Heavy- and light-chain mutations in an antibody Fv against a fasciclin domain-containing protein

The target is a fasciclin domain-containing protein from a Myxococcales bacterium, possibly one domain of it: MRTVSLTPENTNSVSPLSSSASDRGKPSRRLDRTLADVIAREPSLRRFSRCLLATGLLDDLDEAGPFSVFAPRDQALTLPQQTFETWFEPDGVSALFDVAEFHVVRGLVADPPLPIRLPSLEGRYIPLREQAGAVLVNGQARIQDTWLARNGVLHFLDQLLVPPGIQISDSGRLSVAQRDRPSGVRLIPLRSDGCSAENLVGVGRVE

The binder is an antibody Fv, heavy chain (VH) plus light chain (VL), and it started out as: VH: EVQLVESGGGLVQPKGSLKLSCAASGFTLGDYWMNWVRQAPGKGLEWVARIYSRRRNYVTYYADSVKDRFTISRDDSQSMLYLQMNNLKTEDTAMYYCVRAAPEYWGQGTSVTVSS VL: DIQMTQSPASLSASVGETVTITCRASGNIGNELAWFQQKQGKSPQLLVYNADYLDDGVPSRFSGSGSGTQYSLKINSLQPEDFGSYYCQHHDPRTWTFGGGTKLEIK

Residues are counted straight along each chain as shown, not in an antibody numbering scheme. Nothing here was measured at the bench: the structures and the binding outcomes alike are computational predictions.

The modelled site has two halves. One is acidic: target Asp60, Asp98 and Glu101, on helices, faced heavy Arg55 and Arg56 in CDR-H2. The other is a strand region around target Gly123, Arg124 and Tyr125. Heavy Ala102, Pro103 and Glu104 in CDR-H3 sat there, with light Tyr49 and Asn50 also reaching Tyr125 and light Glu32 pairing with Arg124. Light Tyr53 lay further along, against target Pro127 and Arg129.

The first mutant was heavy Ala102Phe. Ala102 is in CDR-H3, where its small side chain packed against target Gly123 and Tyr125. Binding of the Ala102Phe mutant was predicted to show a loss relative to the starting design, which remained the current lead. The model gave no trustworthy position for Phe102, so there are no new contacts to read. A plausible reason is that the large aromatic ring was too bulky for a spot that had held a methyl group.

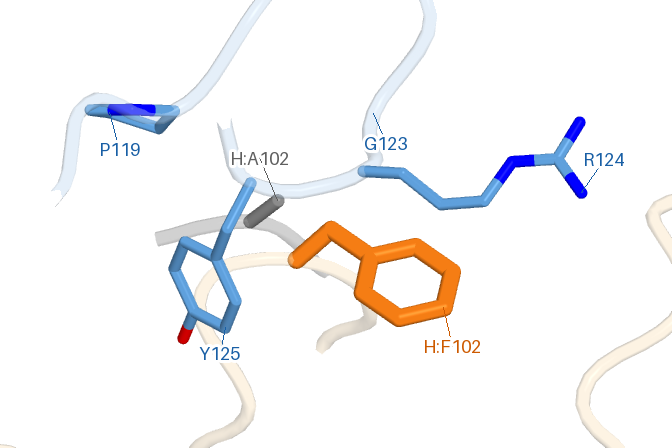
Heavy Ala102Phe near target Pro119, Gly123, Arg124 and Tyr125, with the old side chain in gray, the new one in orange and the target's residues in blue. Only one of the repeated predictions is pictured each time, with dashes for its possible hydrogen bonds; a bond that most other predictions lack is treated as absent in the text.

Next came heavy Arg55Trp + light Asp92Tyr. Heavy Arg55 made salt bridges to target Asp60 and Glu101, hydrogen-bonded to the backbone of Thr55 and packed on Leu57. Light Asp92, in CDR-L3, had no steady contact. The predicted verdict on the pair was unfavorable, and the current lead stayed. Neither new side chain was placed reliably. Tryptophan carries no positive charge to offer the acidic residues, which may explain the loss, but the two mutations were never separated.

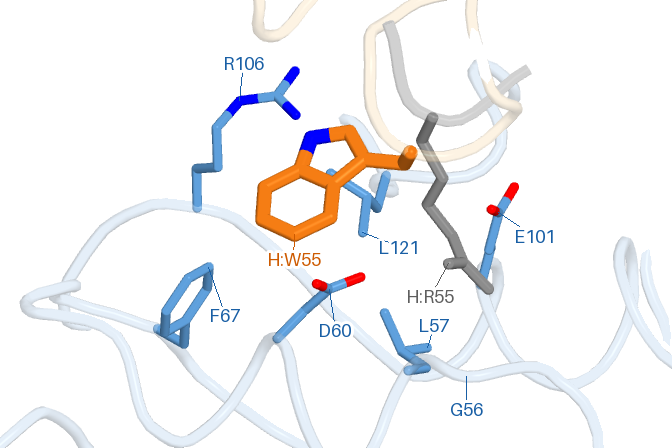
Heavy Arg55Trp near target Leu57, Asp60, Glu101 and Arg106.

Heavy Pro103Gly changed the CDR-H3 residue that packed on target Pro119 and Tyr125. With this mutation introduced, the prediction for binding was impairment, so Pro103 was kept. The mutant's loop could not be positioned with confidence. Glycine has no side chain to pack with and makes a loop more flexible, and either could have contributed.

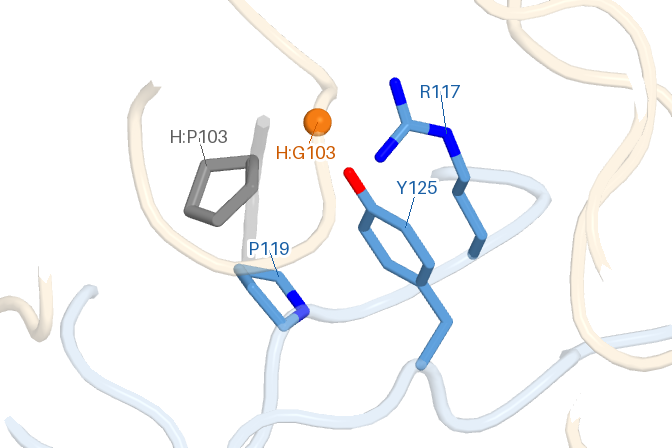
Heavy Pro103Gly, laid onto the earlier design's pose, near target Arg117, Pro119 and Tyr125.

Light Tyr53Leu was made in CDR-L2, where Tyr53 packed on target Pro127 and Arg129. The mutant was predicted to grip the target far more loosely than the current lead, which was unchanged. Leu53 had no dependable placement either. Leucine is greasy enough to pack, but it lacks the flat aromatic ring that can lie against both a proline and an arginine, so losing the ring is the likeliest cause.

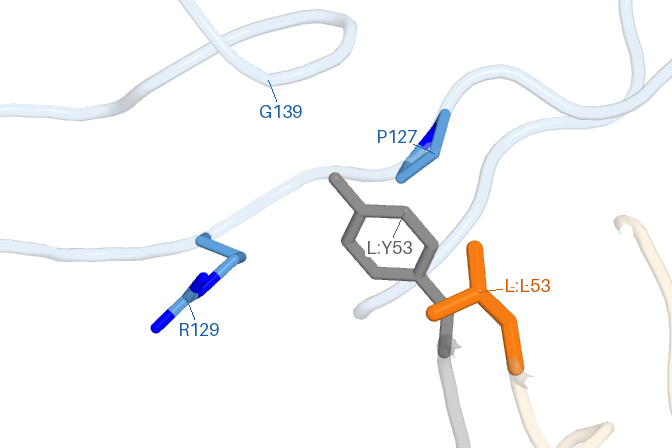
Light Tyr53Leu near target Pro127, Arg129 and Gly139.

Heavy Glu104Asp shortened an acidic CDR-H3 side chain by one carbon. Glu104 had touched target Tyr125 only through a hydrogen bond from its own backbone. Binding of the Glu104Asp mutant was predicted to show a large gain over the current lead, and Asp104 was carried forward. The Asp104 side chain now hydrogen-bonded to Tyr125 and packed on it. Elsewhere, heavy Trp33 gained a hydrogen bond to the backbone of target Glu122 and heavy Arg54 a salt bridge to Asp60, while Ala102 and Pro103 gave up some packing. The shorter acid probably suits the space beside Tyr125 better.

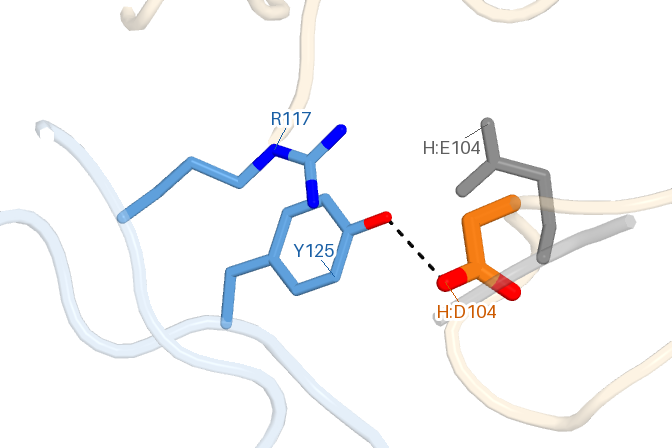
Heavy Glu104Asp near target Arg117 and Tyr125.

Heavy Arg54Lys + light Arg94Met followed. Heavy Arg54 held the new salt bridge to target Asp60, and light Arg94, in CDR-L3, made only marginal contact with target Arg181. The predicted verdict was neutral, about level with the current lead, and neither mutation was kept. The pose shifted, Lys54 lost its steady contact, and Met94 packed on target Pro182. One contact may have offset the other, though the pair can't show that.

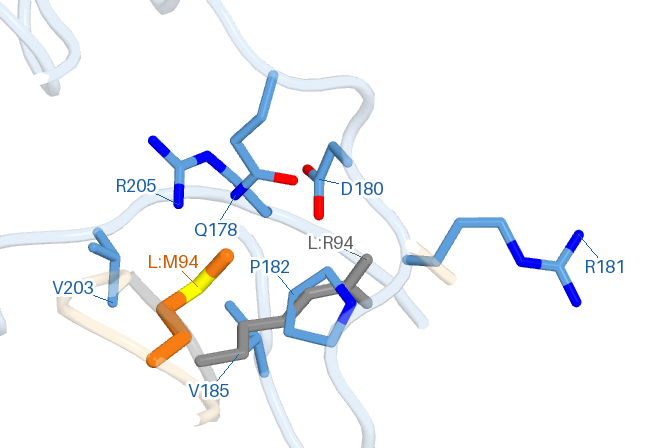
Light Arg94Met near target Gln178, Arg181, Pro182 and Val185.

Heavy Asp104Glu + light His91Phe put the original glutamate back and also changed a CDR-L3 histidine that packed on target Arg124. With both introduced, the prediction was severe impairment, and the current lead kept Asp104 and His91. Glu104 returned to a backbone hydrogen bond with Tyr125, and the Arg54 salt bridge to Asp60 disappeared. Phe91 packed on both Gly123 and Arg124. The reversal at 104 fits the gain seen when Asp104 went in alone; what Phe91 did by itself is unknown.

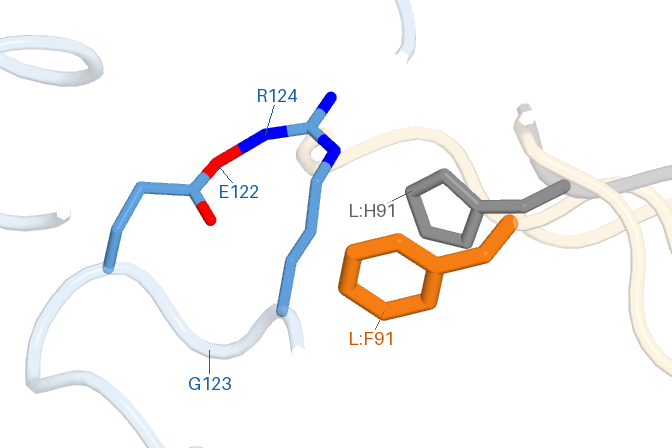
Light His91Phe near target Glu122, Gly123 and Arg124.

Heavy Ala102Gly took away the methyl group that packed on target Tyr125; the residue's backbone also hydrogen-bonded with the backbone of Gly123. This mutant was predicted to hold the target far more loosely than the current lead, so Ala102 stayed. The backbone hydrogen bond survived, but the Tyr125 packing at this position went. The pose moved too, costing the Trp33 hydrogen bond and the Arg54 salt bridge. Glycine's missing side chain is the simplest explanation.

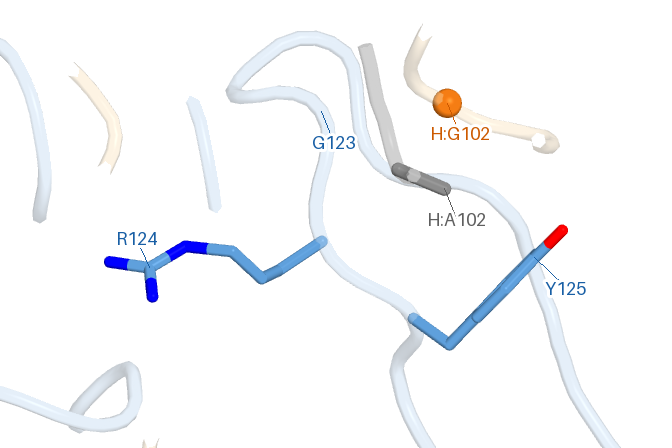
Heavy Ala102Gly near target Gly123, Arg124 and Tyr125.

Light Tyr49Val + Asn50Ile changed two neighbors. Tyr49, a framework residue, packed on target Tyr125, and Asn50, in CDR-L2, packed on Pro164. Binding of the double mutant was predicted to show a large loss relative to the current lead, which stood. Neither replacement was placed with confidence. The pair removes an aromatic ring and a polar amide together, and which one mattered more can't be said.

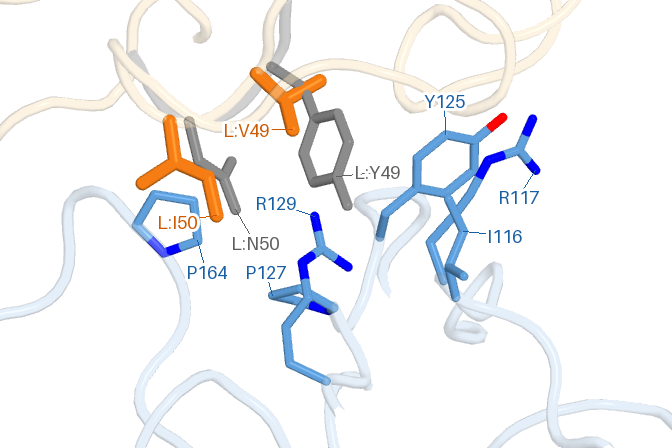
Light Tyr49Val + Asn50Ile, laid onto the earlier design's pose, near target Arg117, Tyr125, Pro127 and Pro164.

Heavy Asn57Ser + light Glu32Asn came next. Heavy Asn57 had no steady contact with the target. Light Glu32, in CDR-L1, formed a salt bridge with target Arg124 and packed on Pro164 and Gly165. The predicted verdict was favorable, a plain gain, and both mutations were carried forward. Ser57 still touched nothing steadily. Asn32 swapped the salt bridge for a hydrogen bond to Arg124, added one to the backbone of Pro164 and kept its packing. The contacts point toward Asn32, whose neutral amide can hydrogen-bond to both, but the pair was not split.

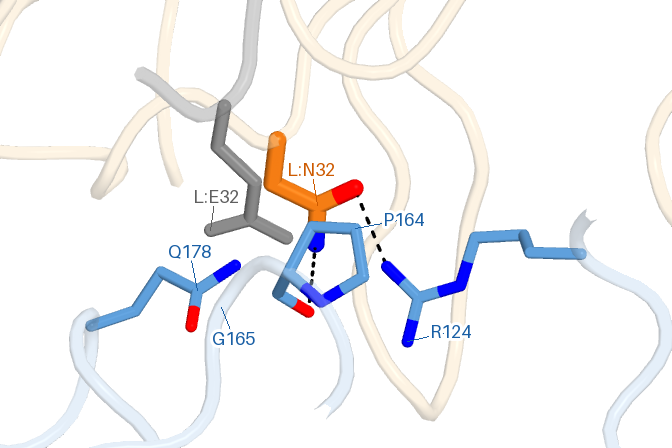
Light Glu32Asn near target Arg124, Pro164, Gly165 and Gln178.

Light Pro93Arg altered a CDR-L3 proline that packed on target Val176. With this mutation in place, the prediction was impairment, and Pro93 was retained. Arg93 hydrogen-bonded to target Ser94 and packed on Glu198, but the Val176 contact was gone. The new polar contacts apparently did not repay the lost nonpolar one.

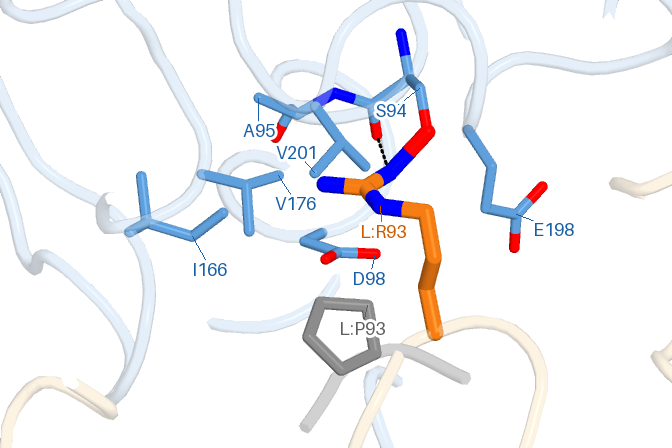
Light Pro93Arg near target Ser94, Asp98, Val176 and Glu198.

Heavy Arg55Lys kept the positive charge at a residue that bridged target Asp60 and Glu101 and packed on Leu57 and Asp60. The mutant was predicted to grip the target far more loosely than the current lead, so Arg55 stayed. Lys55 held on to Asp60 and gained a hydrogen bond to the backbone of Gly56, but lost the salt bridge to Glu101. Lysine's single amine may be less able than arginine's broader charged group to serve two acids at once.

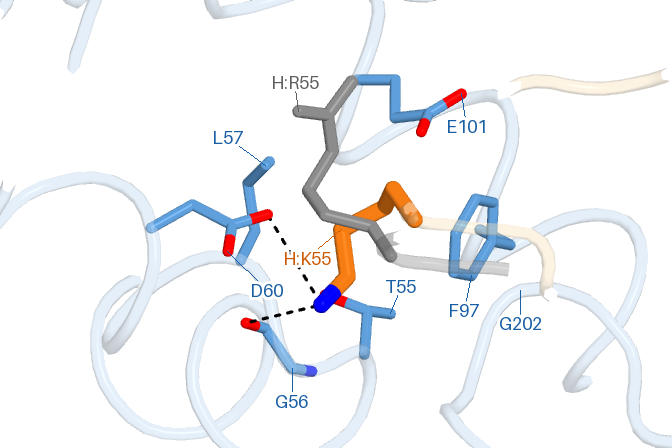
Heavy Arg55Lys near target Gly56, Leu57, Asp60 and Glu101.

Heavy Ala102Phe was then tried again, now in the improved background, where Ala102 shared a backbone hydrogen bond with target Gly123. Binding was predicted to show a large loss relative to the current lead, which did not change. This time Phe102 was placed, packing on Gly123, Arg124 and Tyr125. However, the backbone hydrogen bond was no longer seen, the pose shifted, and light Asn32 lost its hydrogen bond to Arg124. The ring's bulk probably displaced contacts worth more than its own packing.

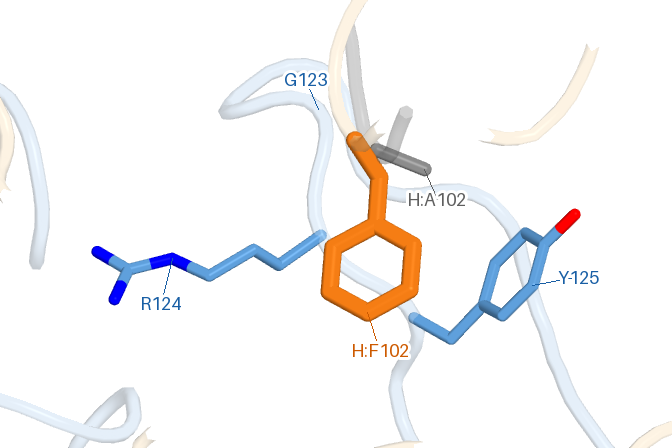
Heavy Ala102Phe in the later background, near target Gly123, Arg124 and Tyr125.

Heavy Ala102Phe + light Pro93Arg combined two mutations already seen singly, at the residues touching Gly123 and Val176. The predicted verdict was strongly unfavorable, and neither was adopted. Phe102 packed as before. Arg93 now formed a salt bridge with target Asp98 and kept contact with Val176, yet light Asn32 lost its packing on Gly165. Even a well-matched charge pair did not rescue the combination.

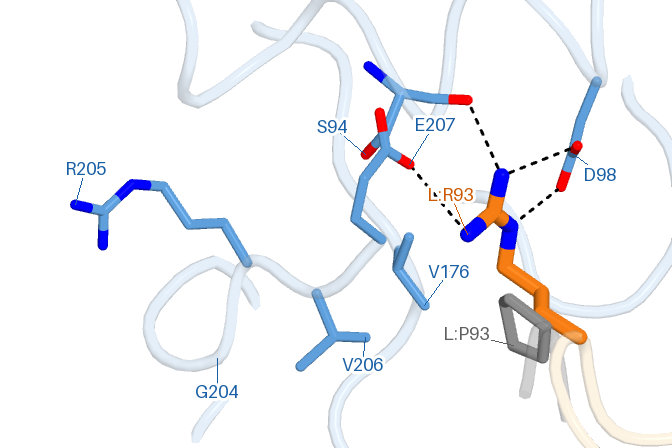
Light Pro93Arg, from the double mutant, near target Ser94, Asp98, Val176 and Arg205.

The overall best was therefore the mutant carrying heavy Glu104Asp + Asn57Ser and light Glu32Asn, predicted to bind far better than the starting design, with moderate confidence in its interface: VH: EVQLVESGGGLVQPKGSLKLSCAASGFTLGDYWMNWVRQAPGKGLEWVARIYSRRRSYVTYYADSVKDRFTISRDDSQSMLYLQMNNLKTEDTAMYYCVRAAPDYWGQGTSVTVSS VL: DIQMTQSPASLSASVGETVTITCRASGNIGNNLAWFQQKQGKSPQLLVYNADYLDDGVPSRFSGSGSGTQYSLKINSLQPEDFGSYYCQHHDPRTWTFGGGTKLEIK

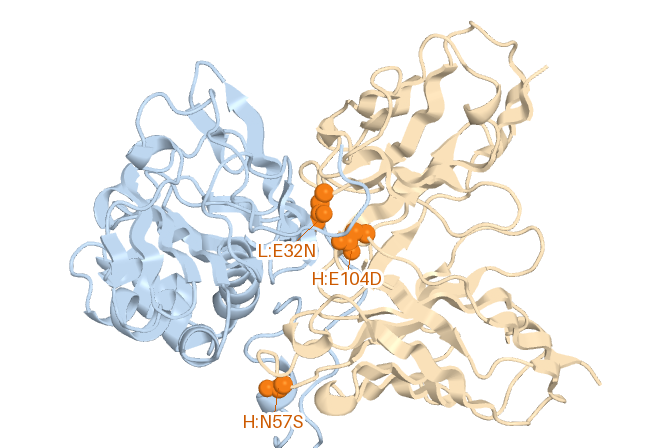
The whole final complex, with the target in pale blue, the binder in pale orange and the side chains that differ from the start as orange spheres.

So what do the predictions favor against this target? At the acidic patch, they favor arginine at heavy 55, since lysine alone was much worse; tryptophan also lost, though with a second mutation alongside. Beside target Gly123 and Tyr125, heavy 102 wants to be exactly alanine-sized: glycine and phenylalanine both lost. Heavy 103 favors proline over glycine, and heavy 104 favors the shorter acid, aspartate. On the light chain, keep the aromatic Tyr53 and the nonpolar Pro93, and treat Tyr49 and Asn50 as a pair not to be replaced together with aliphatics. Asparagine at light 32 looks useful for Arg124 and Pro164, but its credit is shared with heavy Ser57. Heavy 54 and light 94 seem more forgiving, judging from one joint test. Above all, avoid bulk at heavy 102, and don't assume that more contacts mean a better predicted binder.